This is an antibody Fv (VH and VL) against the transposase InsH N-terminal domain-containing protein from Bradyrhizobium.

Target: MVRQGLCHEPLLQAISDFLDDQKDIIDQVRGDLTRGLKKAETGRSGLTPQQVLRSLVLMRVKNWNYRELRERIADGCTLRQFTDFYCLPVSRHDAFHRGFNRLTPERLKEINDLVVRAAVELGLEDG

Starting design, the first parent: VH: EVQLVESGGGLIQPGGSLRLSCAASGLTYYNAPMSWVRQAPGKGLEWVSVIELFDKTQYADSVKGRFTISRDNSKNTLYLQMNSLRAEDTAVYYCARDDGESYSWGQGTLVTVSS VL: DIQMTQSPSSLSASVGDRVTITCQASQDIDDYLNWYQQKPGKAPKLLIYDATNLQTGVPSRFSGSGSGTDFTFTISSLQPEDIATYYCQQLYDTPYTFGQGTRLEIK

In silico complex, binder last:
Amino acid sequence: MVRQGLCHEPLLQAISDFLDDQKDIIDQVRGDLTRGLKKAETGRSGLTPQQVLRSLVLMRVKNWNYRELRERIADGCTLRQFTDFYCLPVSRHDAFHRGFNRLTPERLKEINDLVVRAAVELGLEDG
Amino acid sequence: EVQLVESGGGLIQPGGSLRLSCAASGLTYYNAPMSWVRQAPGKGLEWVSVIELFDKTQYADSVKGRFTISRDNSKNTLYLQMNSLRAEDTAVYYCARDDGESYSWGQGTLVTVSS
Amino acid sequence: DIQMTQSPSSLSASVGDRVTITCQASQDIDDYLNWYQQKPGKAPKLLIYDATNLQTGVPSRFSGSGSGTDFTFTISSLQPEDIATYYCQQLYDTPYTFGQGTRLEIK
Repeated sequence: MVRQGLCHEPLLQAISDFLDDQKDIIDQVRGDLTRGLKKAETGRSGLTPQQVLRSLVLMRVKNWNYRELRERIADGCTLRQFTDFYCLPVSRHDAFHRGFNRLTPERLKEINDLVVRAAVELGLEDG
Repeated sequence: EVQLVESGGGLIQPGGSLRLSCAASGLTYYNAPMSWVRQAPGKGLEWVSVIELFDKTQYADSVKGRFTISRDNSKNTLYLQMNSLRAEDTAVYYCARDDGESYSWGQGTLVTVSS
Repeated sequence: DIQMTQSPSSLSASVGDRVTITCQASQDIDDYLNWYQQKPGKAPKLLIYDATNLQTGVPSRFSGSGSGTDFTFTISSLQPEDIATYYCQQLYDTPYTFGQGTRLEIK
């Protein structure tokens, strides 16, 4: 299941297209998530770097809290596609907490700036 | 172990202002939601405010417009600016932090609003 | 606002007794509920998170159950050091309200 439903969410589609091309930001997120962990621990049942990044972006775009975020991803095919969950079980809210809380302030600023920039560019283009 | 230490409490007249601080140390996670919770003498716990990711803030109705929560991540410090204080704001103020693995509380700082 | 009704407001029990405290939410809060212990003159301490999960370092005699609107906190065998006031708190929606507390005493 490719991210077909994003056509109804122009901001999310623009961000998704950008993120698909950005190896640096995903590698930085992976680094934040694995900092200080043993190699075996990086393979445990936490959220993937893509799931963390994309769920955080979704939370920022929609201005949802952790509960709303989890519920909307679990119930929506489009949001499952955007957040890289697809048909997999959606994690409980504490996994989102742990993943998001490991990101550095610099990472959070980069992600927030990405969302703001995409929103400005989309709004300017749509007129 | 995460440790939270509140400061800035004291005696103030109604209508006055105070700024509370909560210094955090021993942090493993950077972006945990942080809250203020208060307890009037001999009473139960009352949620006051939270600051979450992207500095999203929420307030109890009883303090909305008078109190401002903020934080400085470079100092690992949470703040509560309290303006237009009233007698009913008299309480021990606790800061609390939820990092997804624990919910840490500070020792509290007493604010007394009395003429 | 979500109201949290905690019962009983006070309780006396003997060492070794099973103690049960309940908390009822005014709406479905799924499992977004924490239980705290507060000893006299001290800050609260988290015991149970997300209704059923024992916090690290908390003795196994403490447990929580329930989801939706009805929640139960249990001490399986009361110890003298368990004298405290116990609070529930919902974390479903702001304001993140507390129950009024249950004062637990030893007979």

Every structure and every outcome below is a prediction model's opinion of the interface, not something measured at the bench.

### Round 1: VH N31Y, VH F54G, VL Y32E

With VH N31Y, VH F54G and VL Y32E, the predicted hold of the binder on the target loosens greatly, so the parent stays. In the parent, VH Asn31 (CDR1) hydrogen-bonds to the backbone of target Leu103 and packs against Leu108. VH Phe54 (CDR2) packs on target Leu56, Arg60, Leu108 and Asn112, while VL Tyr32 (CDR1) covers target Arg67 and His93. With the substitutions, the model can't settle on a placement for any of the three. Glycine has no side chain to replace Phe54's bulk, which is probably part of the problem, but three changes at once can't be separated.

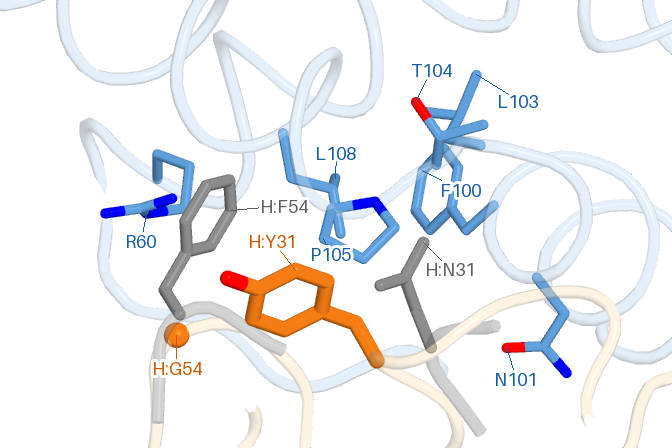
Close-up of VH N31Y and F54G, old side chains gray, new ones orange, and target residues including Phe100, Leu103 and Leu108 blue. Here and below, any dashes link polar atoms that lie close in one sampled model; a bond that most other predictions lack is treated as absent in the text.

### Round 2: VH L53I, VH E101D

Introduced into the binder, VH L53I and E101D give a predicted affinity that is improved, and this design becomes the parent. VH Leu53 (CDR2) packs on target Phe100 and Leu108; Ile53 keeps both and adds Leu56 and Met59. In CDR3, VH Glu101 makes only slight contact with target Arg98, and Asp101 ends up near target Asp94, a like charge that shouldn't help. My inference is that the wider greasy contact at 53 matters more, though the pair isn't split.

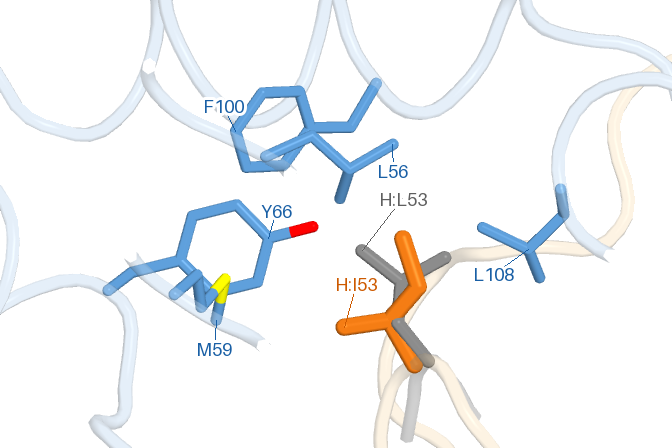
Close-up of VH L53I with target Leu56, Met59, Tyr66, Phe100 and Leu108.

### Round 3: VL Y32K, VL D93N

Two changes are made to the binder: VL Y32K and D93N. The predicted outcome for binding is a steep decline, and the parent stays. VL Tyr32 packs on target Arg67 and His93, but Lys32 finds no lasting partner. In CDR3, VL Asp93 is only lightly in touch with target Arg67 in this parent; Asn93 is similar, with a little of target Asn65 added. The likely reason is the lost aromatic surface at 32, although D93N also gives up a negative charge near an arginine.

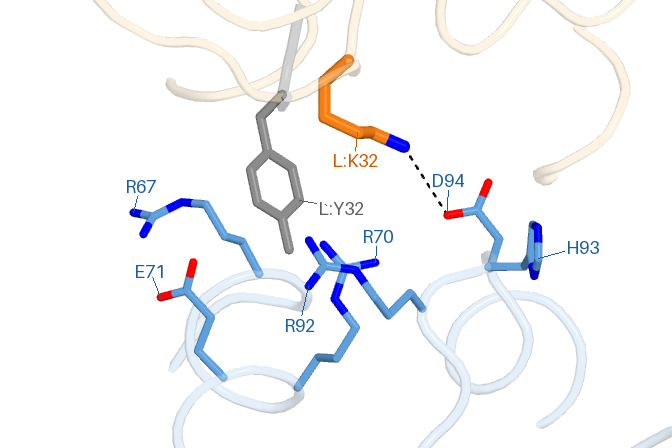
Close-up of VL Y32K with target Arg67, Arg70, Glu71, Arg92, His93 and Asp94.

### Round 4: VH A32P, VH E52Q

The way I see it, VH A32P with E52Q is a predicted loss for binding, a plain one rather than a collapse. The parent stays. The backbone of VH Ala32 (CDR1) hydrogen-bonds to target Asn101, and Pro32 has no steady contact at all. Nearby, VH Tyr29 stops packing on target Asn101 and Arg102. VH residue 52 (CDR2) grazes target Asn65 whether it is Glu or Gln. Proline's backbone is poorer at hydrogen bonding, so A32P looks the likelier culprit, but that's an inference from a paired change.

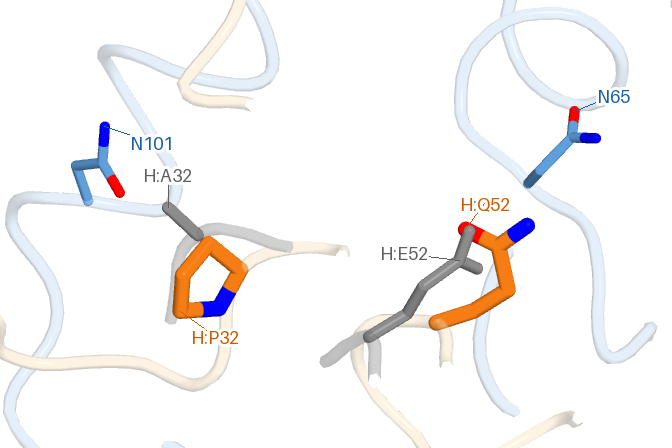
Close-up of VH A32P and E52Q with target Asn65 and Asn101.

### Round 5: VH Y29A, VH F54Q

In our computational screen, VH Y29A with F54Q is predicted to weaken binding severely, and the parent stays. VH Tyr29 (CDR1) packs on target Asn101 and Arg102 and hydrogen-bonds to Arg102. VH Phe54 packs on target Leu56, Arg60, Leu108 and Asn112. Neither replacement gets a pose the model trusts. Gln is polar where Phe54 sits beside two target leucines, which probably hurts; how much Y29A adds is unknown.

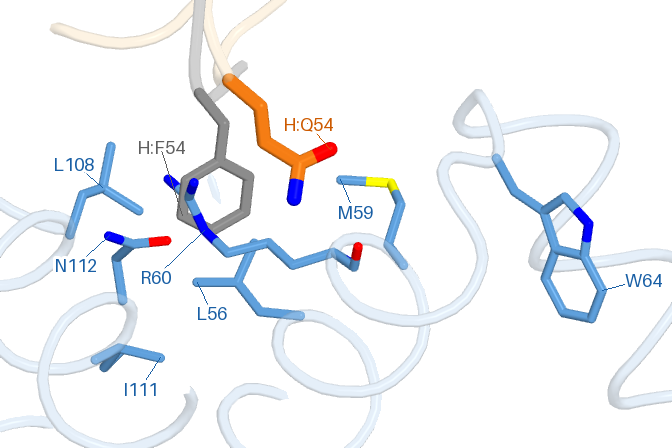
Close-up of VH F54Q with target residues including Leu56, Met59, Arg60, Leu108 and Asn112.

### Round 6: VH F54G, VL Y32E

With VH F54G and VL Y32E, the binder's predicted hold on the target loosens greatly, and the parent stays. These are two of the round 1 substitutions, now without N31Y and on a newer parent. Phe54's packing on target Leu56, Arg60, Leu108 and Asn112 and Tyr32's packing on target Arg67 and His93 again give way to positions the model can't place with confidence. So N31Y isn't needed for this kind of failure. Both changes remove an aromatic ring, the probable common cause.

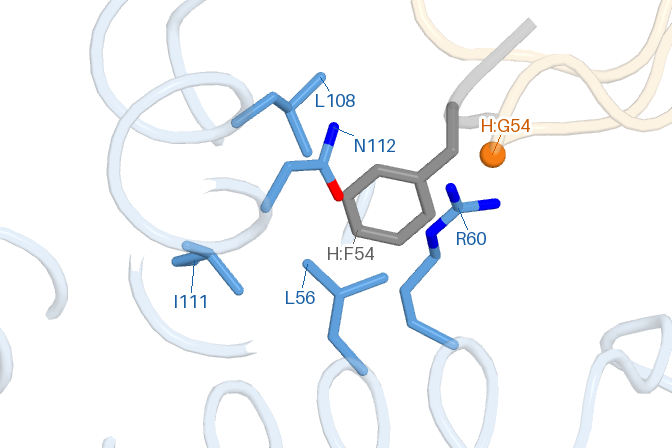
Close-up of VH F54G with target Leu56, Arg60, Leu108, Ile111 and Asn112.

### Round 7: VH T28D, VL Y32W, VL Y92R

Introduced into the binder, VH T28D, VL Y32W and VL Y92R give a predicted affinity that is conserved, so the parent stays. VH Thr28 (CDR1) only brushes target Arg35, whereas Asp28 forms a backbone hydrogen bond to it. VL Trp32 still packs on target Arg67 but drops His93. VL Tyr92 (CDR3) had packed on Arg67 and hydrogen-bonded to it through its backbone; Arg92 merely skims target Asn65 and Glu71. Trp probably serves at 32 because it is still aromatic, but gains and losses may be cancelling here.

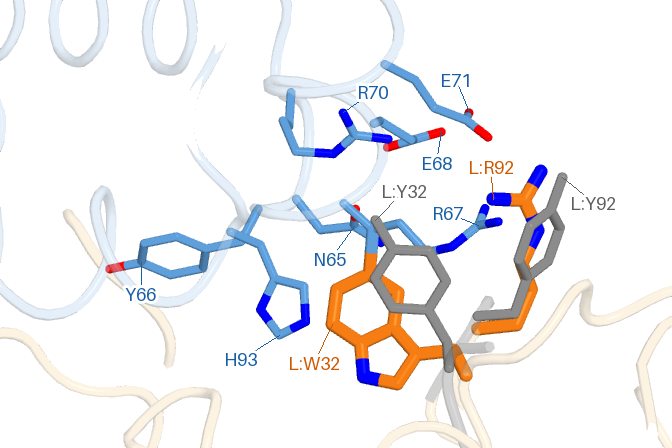
Close-up of VL Y32W and Y92R with target residues including Asn65, Arg67, Glu71 and His93.

### Round 8: VH K56T, VL Y32Q

Two changes are made to the binder: VH K56T and VL Y32Q. The predicted outcome for binding is a sharp decline, and the parent stays. VH Lys56 (CDR2) packs on target Asn63 and hydrogen-bonds to its backbone; VL Tyr32 packs on target Arg67 and His93. Neither Thr56 nor Gln32 is placed confidently. Gln is polar and has no ring, which fits the pattern at VL 32, but Thr56 is also shorter and uncharged, so blame can't be assigned.

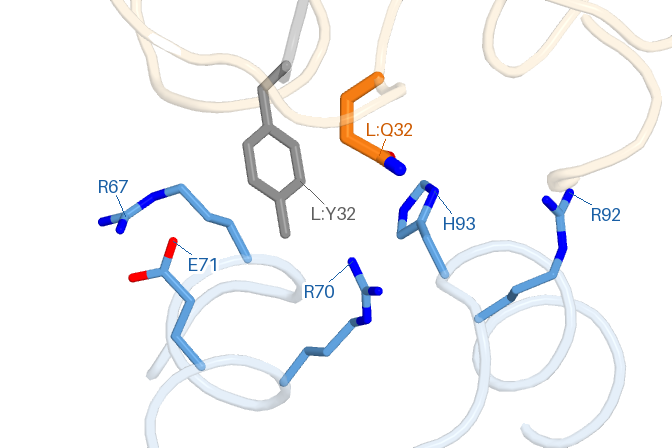
Close-up of VL Y32Q with target Arg67, Arg70, Glu71, Arg92 and His93.

### Round 9: VH N31H, VL Y96W

The way I see it, VH N31H with VL Y96W is a predicted non-event for binding, and the parent stays. VH Asn31 hydrogen-bonds to the backbone of target Phe100 and Leu103 and packs on Leu108. His31 keeps the Leu103 bond and packs more widely, on target Phe100, Asn101, Leu103, Pro105 and Leu108. Meanwhile, VH Tyr29 loses its packing on target Arg102. VL Tyr96 (CDR3) hardly meets target Asn65, and Trp96 has no steady contact. The broader packing at 31 may simply be offset by what is lost.

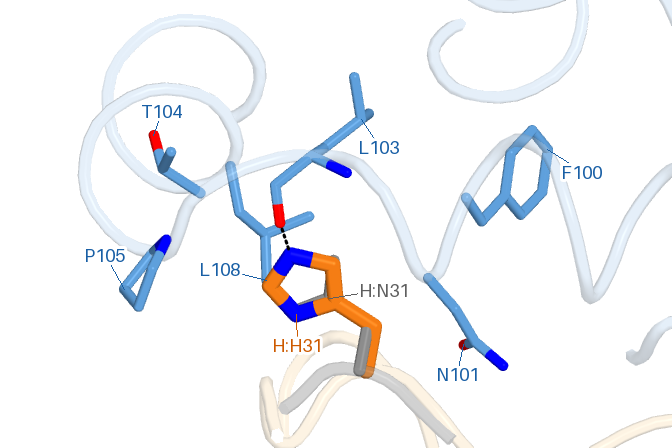
Close-up of VH N31H with target Phe100, Asn101, Leu103, Thr104, Pro105 and Leu108.

### Round 10: VH F54G, VH D101E

In our computational screen, VH F54G with D101E is predicted to weaken binding drastically, and the parent stays. Phe54 again gives up its packing on target Leu56, Arg60, Leu108 and Asn112, and Gly54 has no trustworthy pose. VH Asp101 sits near the like charge of target Asp94; Glu101 keeps that charge but isn't placed reliably either. The missing bulk at 54 is the likelier reason, since F54G accompanies a large predicted loss with three different sets of partners. It is never tested alone, though.

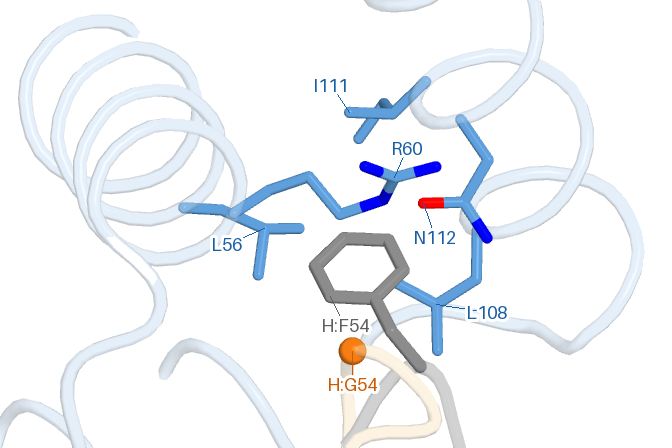
Close-up of VH F54G, here paired with D101E, with target Leu56, Arg60, Leu108, Ile111 and Asn112.

### Round 11: VH T28Q, VH Y29Q

With VH T28Q and Y29Q, the predicted hold of the binder on the target tightens, and this design becomes the parent. Gln28 gains a backbone hydrogen bond to target Arg35, where Thr28 had little contact. Gln29 keeps packing on target Asn101 but loses both the packing and the hydrogen bond Tyr29 had with Arg102. VH Ala32's backbone bond to target Asn101 goes too. On paper that's as much lost as gained, so the contacts don't really explain the improvement.

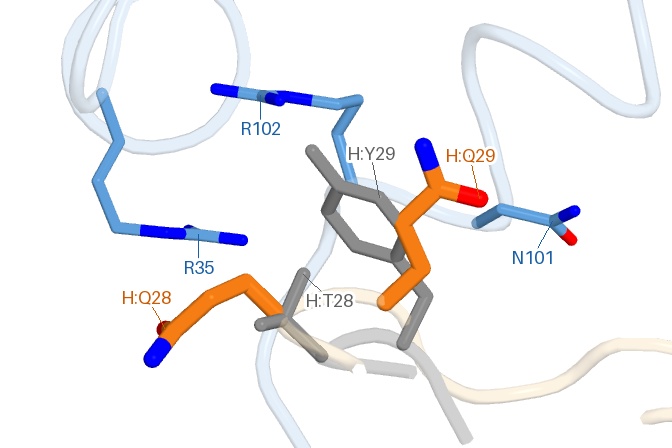
Close-up of VH T28Q and Y29Q with target Arg35, Asn101 and Arg102.

### Round 12: VH Y30D, VH F54I, VH D101E

Introduced into the binder, VH Y30D, F54I and D101E give a predicted affinity that is badly compromised, so the parent stays. VH Tyr30 (CDR1) packs on target Thr104 and Pro105 and shares a backbone-to-backbone hydrogen bond with Asn101. Phe54 has its usual target neighbors, and Asp101 lies near target Asp94. None of the replacements is confidently placed. Ile54 is greasy but smaller than Phe and not aromatic, which may be why it fails to stand in, yet Y30D could be just as responsible.

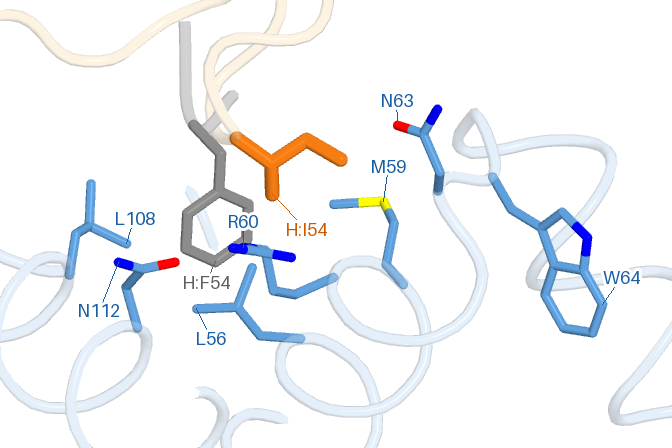
Close-up of VH F54I with target residues including Leu56, Met59, Arg60, Leu108 and Asn112.

### Round 13: VH I53F, VH K56R

Two changes are made to the binder: VH I53F and K56R. The predicted outcome for binding is a large decline, and the parent stays. Phe53 still packs on target Met59, Phe100 and Leu108, gaining Tyr66 and losing Leu56. Arg56 still packs on and hydrogen-bonds to target Asn63. Those contacts look respectable, and they don't account for so big a drop.

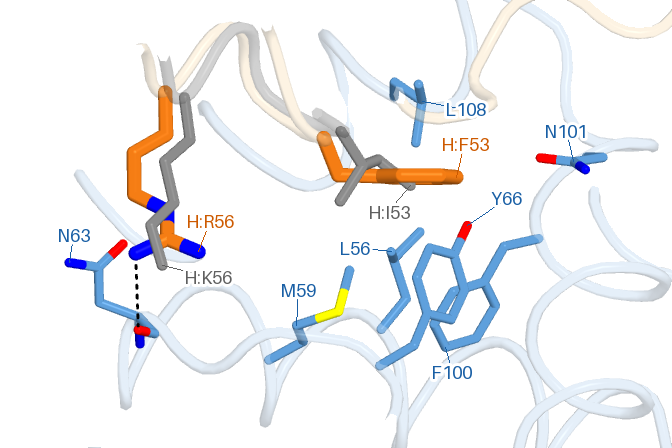
Close-up of VH I53F and K56R with target residues including Leu56, Met59, Asn63, Tyr66 and Phe100.

### Round 14: VH E52Q, VH I53F, VH K56R

The way I see it, VH E52Q, I53F and K56R together are a predicted gain for binding, and this design becomes the parent. Only E52Q separates it from round 13, so in this setting E52Q turns a predicted loss into a gain. Gln52 now packs on target Asn65. Phe53 holds Leu56, Met59, Tyr66, Phe100 and Leu108, and Arg56 adds a salt bridge to target Glu68. Perhaps losing the negative charge at 52 leaves Arg56 freer to pair with Glu68. Some CDR1 contacts with target Arg35 and Asn101 are lost along the way.

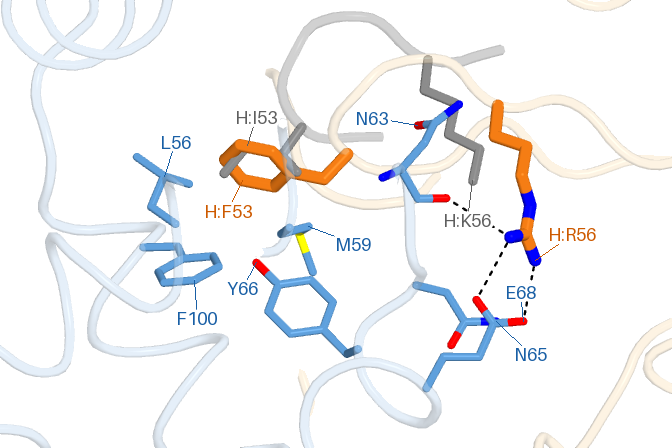
Close-up of VH I53F and K56R, alongside E52Q, with target residues including Asn63, Asn65, Tyr66 and Glu68.

### Round 15: VH F54L, VL D50N

In our computational screen, VH F54L with VL D50N is predicted to weaken binding heavily, and the parent stays. Phe54 now packs on target Leu56, Met59 and Arg60; Leu54 loses Met59. VL Asn50 (CDR2) keeps Asp50's hydrogen bond and packing with target His93, and no longer puts a like charge near Asp94. Leu's smaller, non-aromatic side chain is the more obvious suspect, but the pair isn't separated.

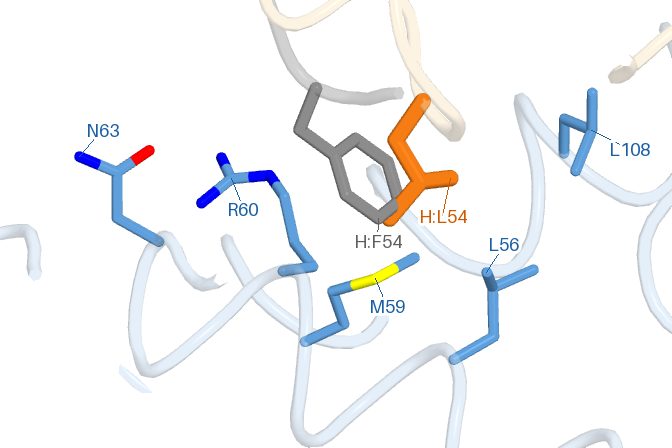
Close-up of VH F54L with target Leu56, Met59, Arg60, Asn63 and Leu108.

### The best design and what this target wants

The overall best is the round 14 design, predicted to be far better than the start. It carries T28Q, Y29Q, E52Q, L53F, K56R and E101D, all in VH.

Final design: VH: EVQLVESGGGLIQPGGSLRLSCAASGLQQYNAPMSWVRQAPGKGLEWVSVIQFFDRTQYADSVKGRFTISRDNSKNTLYLQMNSLRAEDTAVYYCARDDGDSYSWGQGTLVTVSS VL: DIQMTQSPSSLSASVGDRVTITCQASQDIDDYLNWYQQKPGKAPKLLIYDATNLQTGVPSRFSGSGSGTDFTFTISSLQPEDIATYYCQQLYDTPYTFGQGTRLEIK

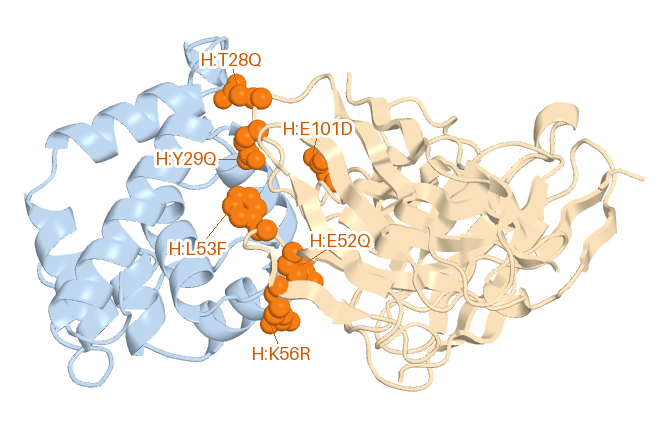
The whole final complex, target pale blue and binder pale orange, with side chains that differ from the start shown as orange spheres.

The predictions favor a large aromatic side chain at VH 54, against target Leu56, Met59 and Arg60. Gly, Gln, Ile and Leu all accompany large predicted losses there, always with other changes. VH 53 wants greasy bulk facing target Leu56, Met59, Phe100 and Leu108. Ile does well there, and Phe does well once Gln is at 52. Arg at VH 56 suits target Asn63 and Glu68 in that same combination; avoid assuming that I53F and K56R work without E52Q.

On the VL side, keep an aromatic at 32 over target Arg67: Trp is tolerated in company, while Glu, Lys and Gln all coincide with steep predicted losses. Asp at VL 31 and 93 pairs with target Arg92 and Arg67 in the final model, so keeping those negative charges is sensible, though only 93 is ever varied, and never alone.

In VH CDR1, Gln at 28 and 29 is favored as a pair, for reasons the contacts leave unclear. VH 31 accepts Asn or His, and Pro at VH 32 is best avoided, with the caveat that it is tried only alongside E52Q.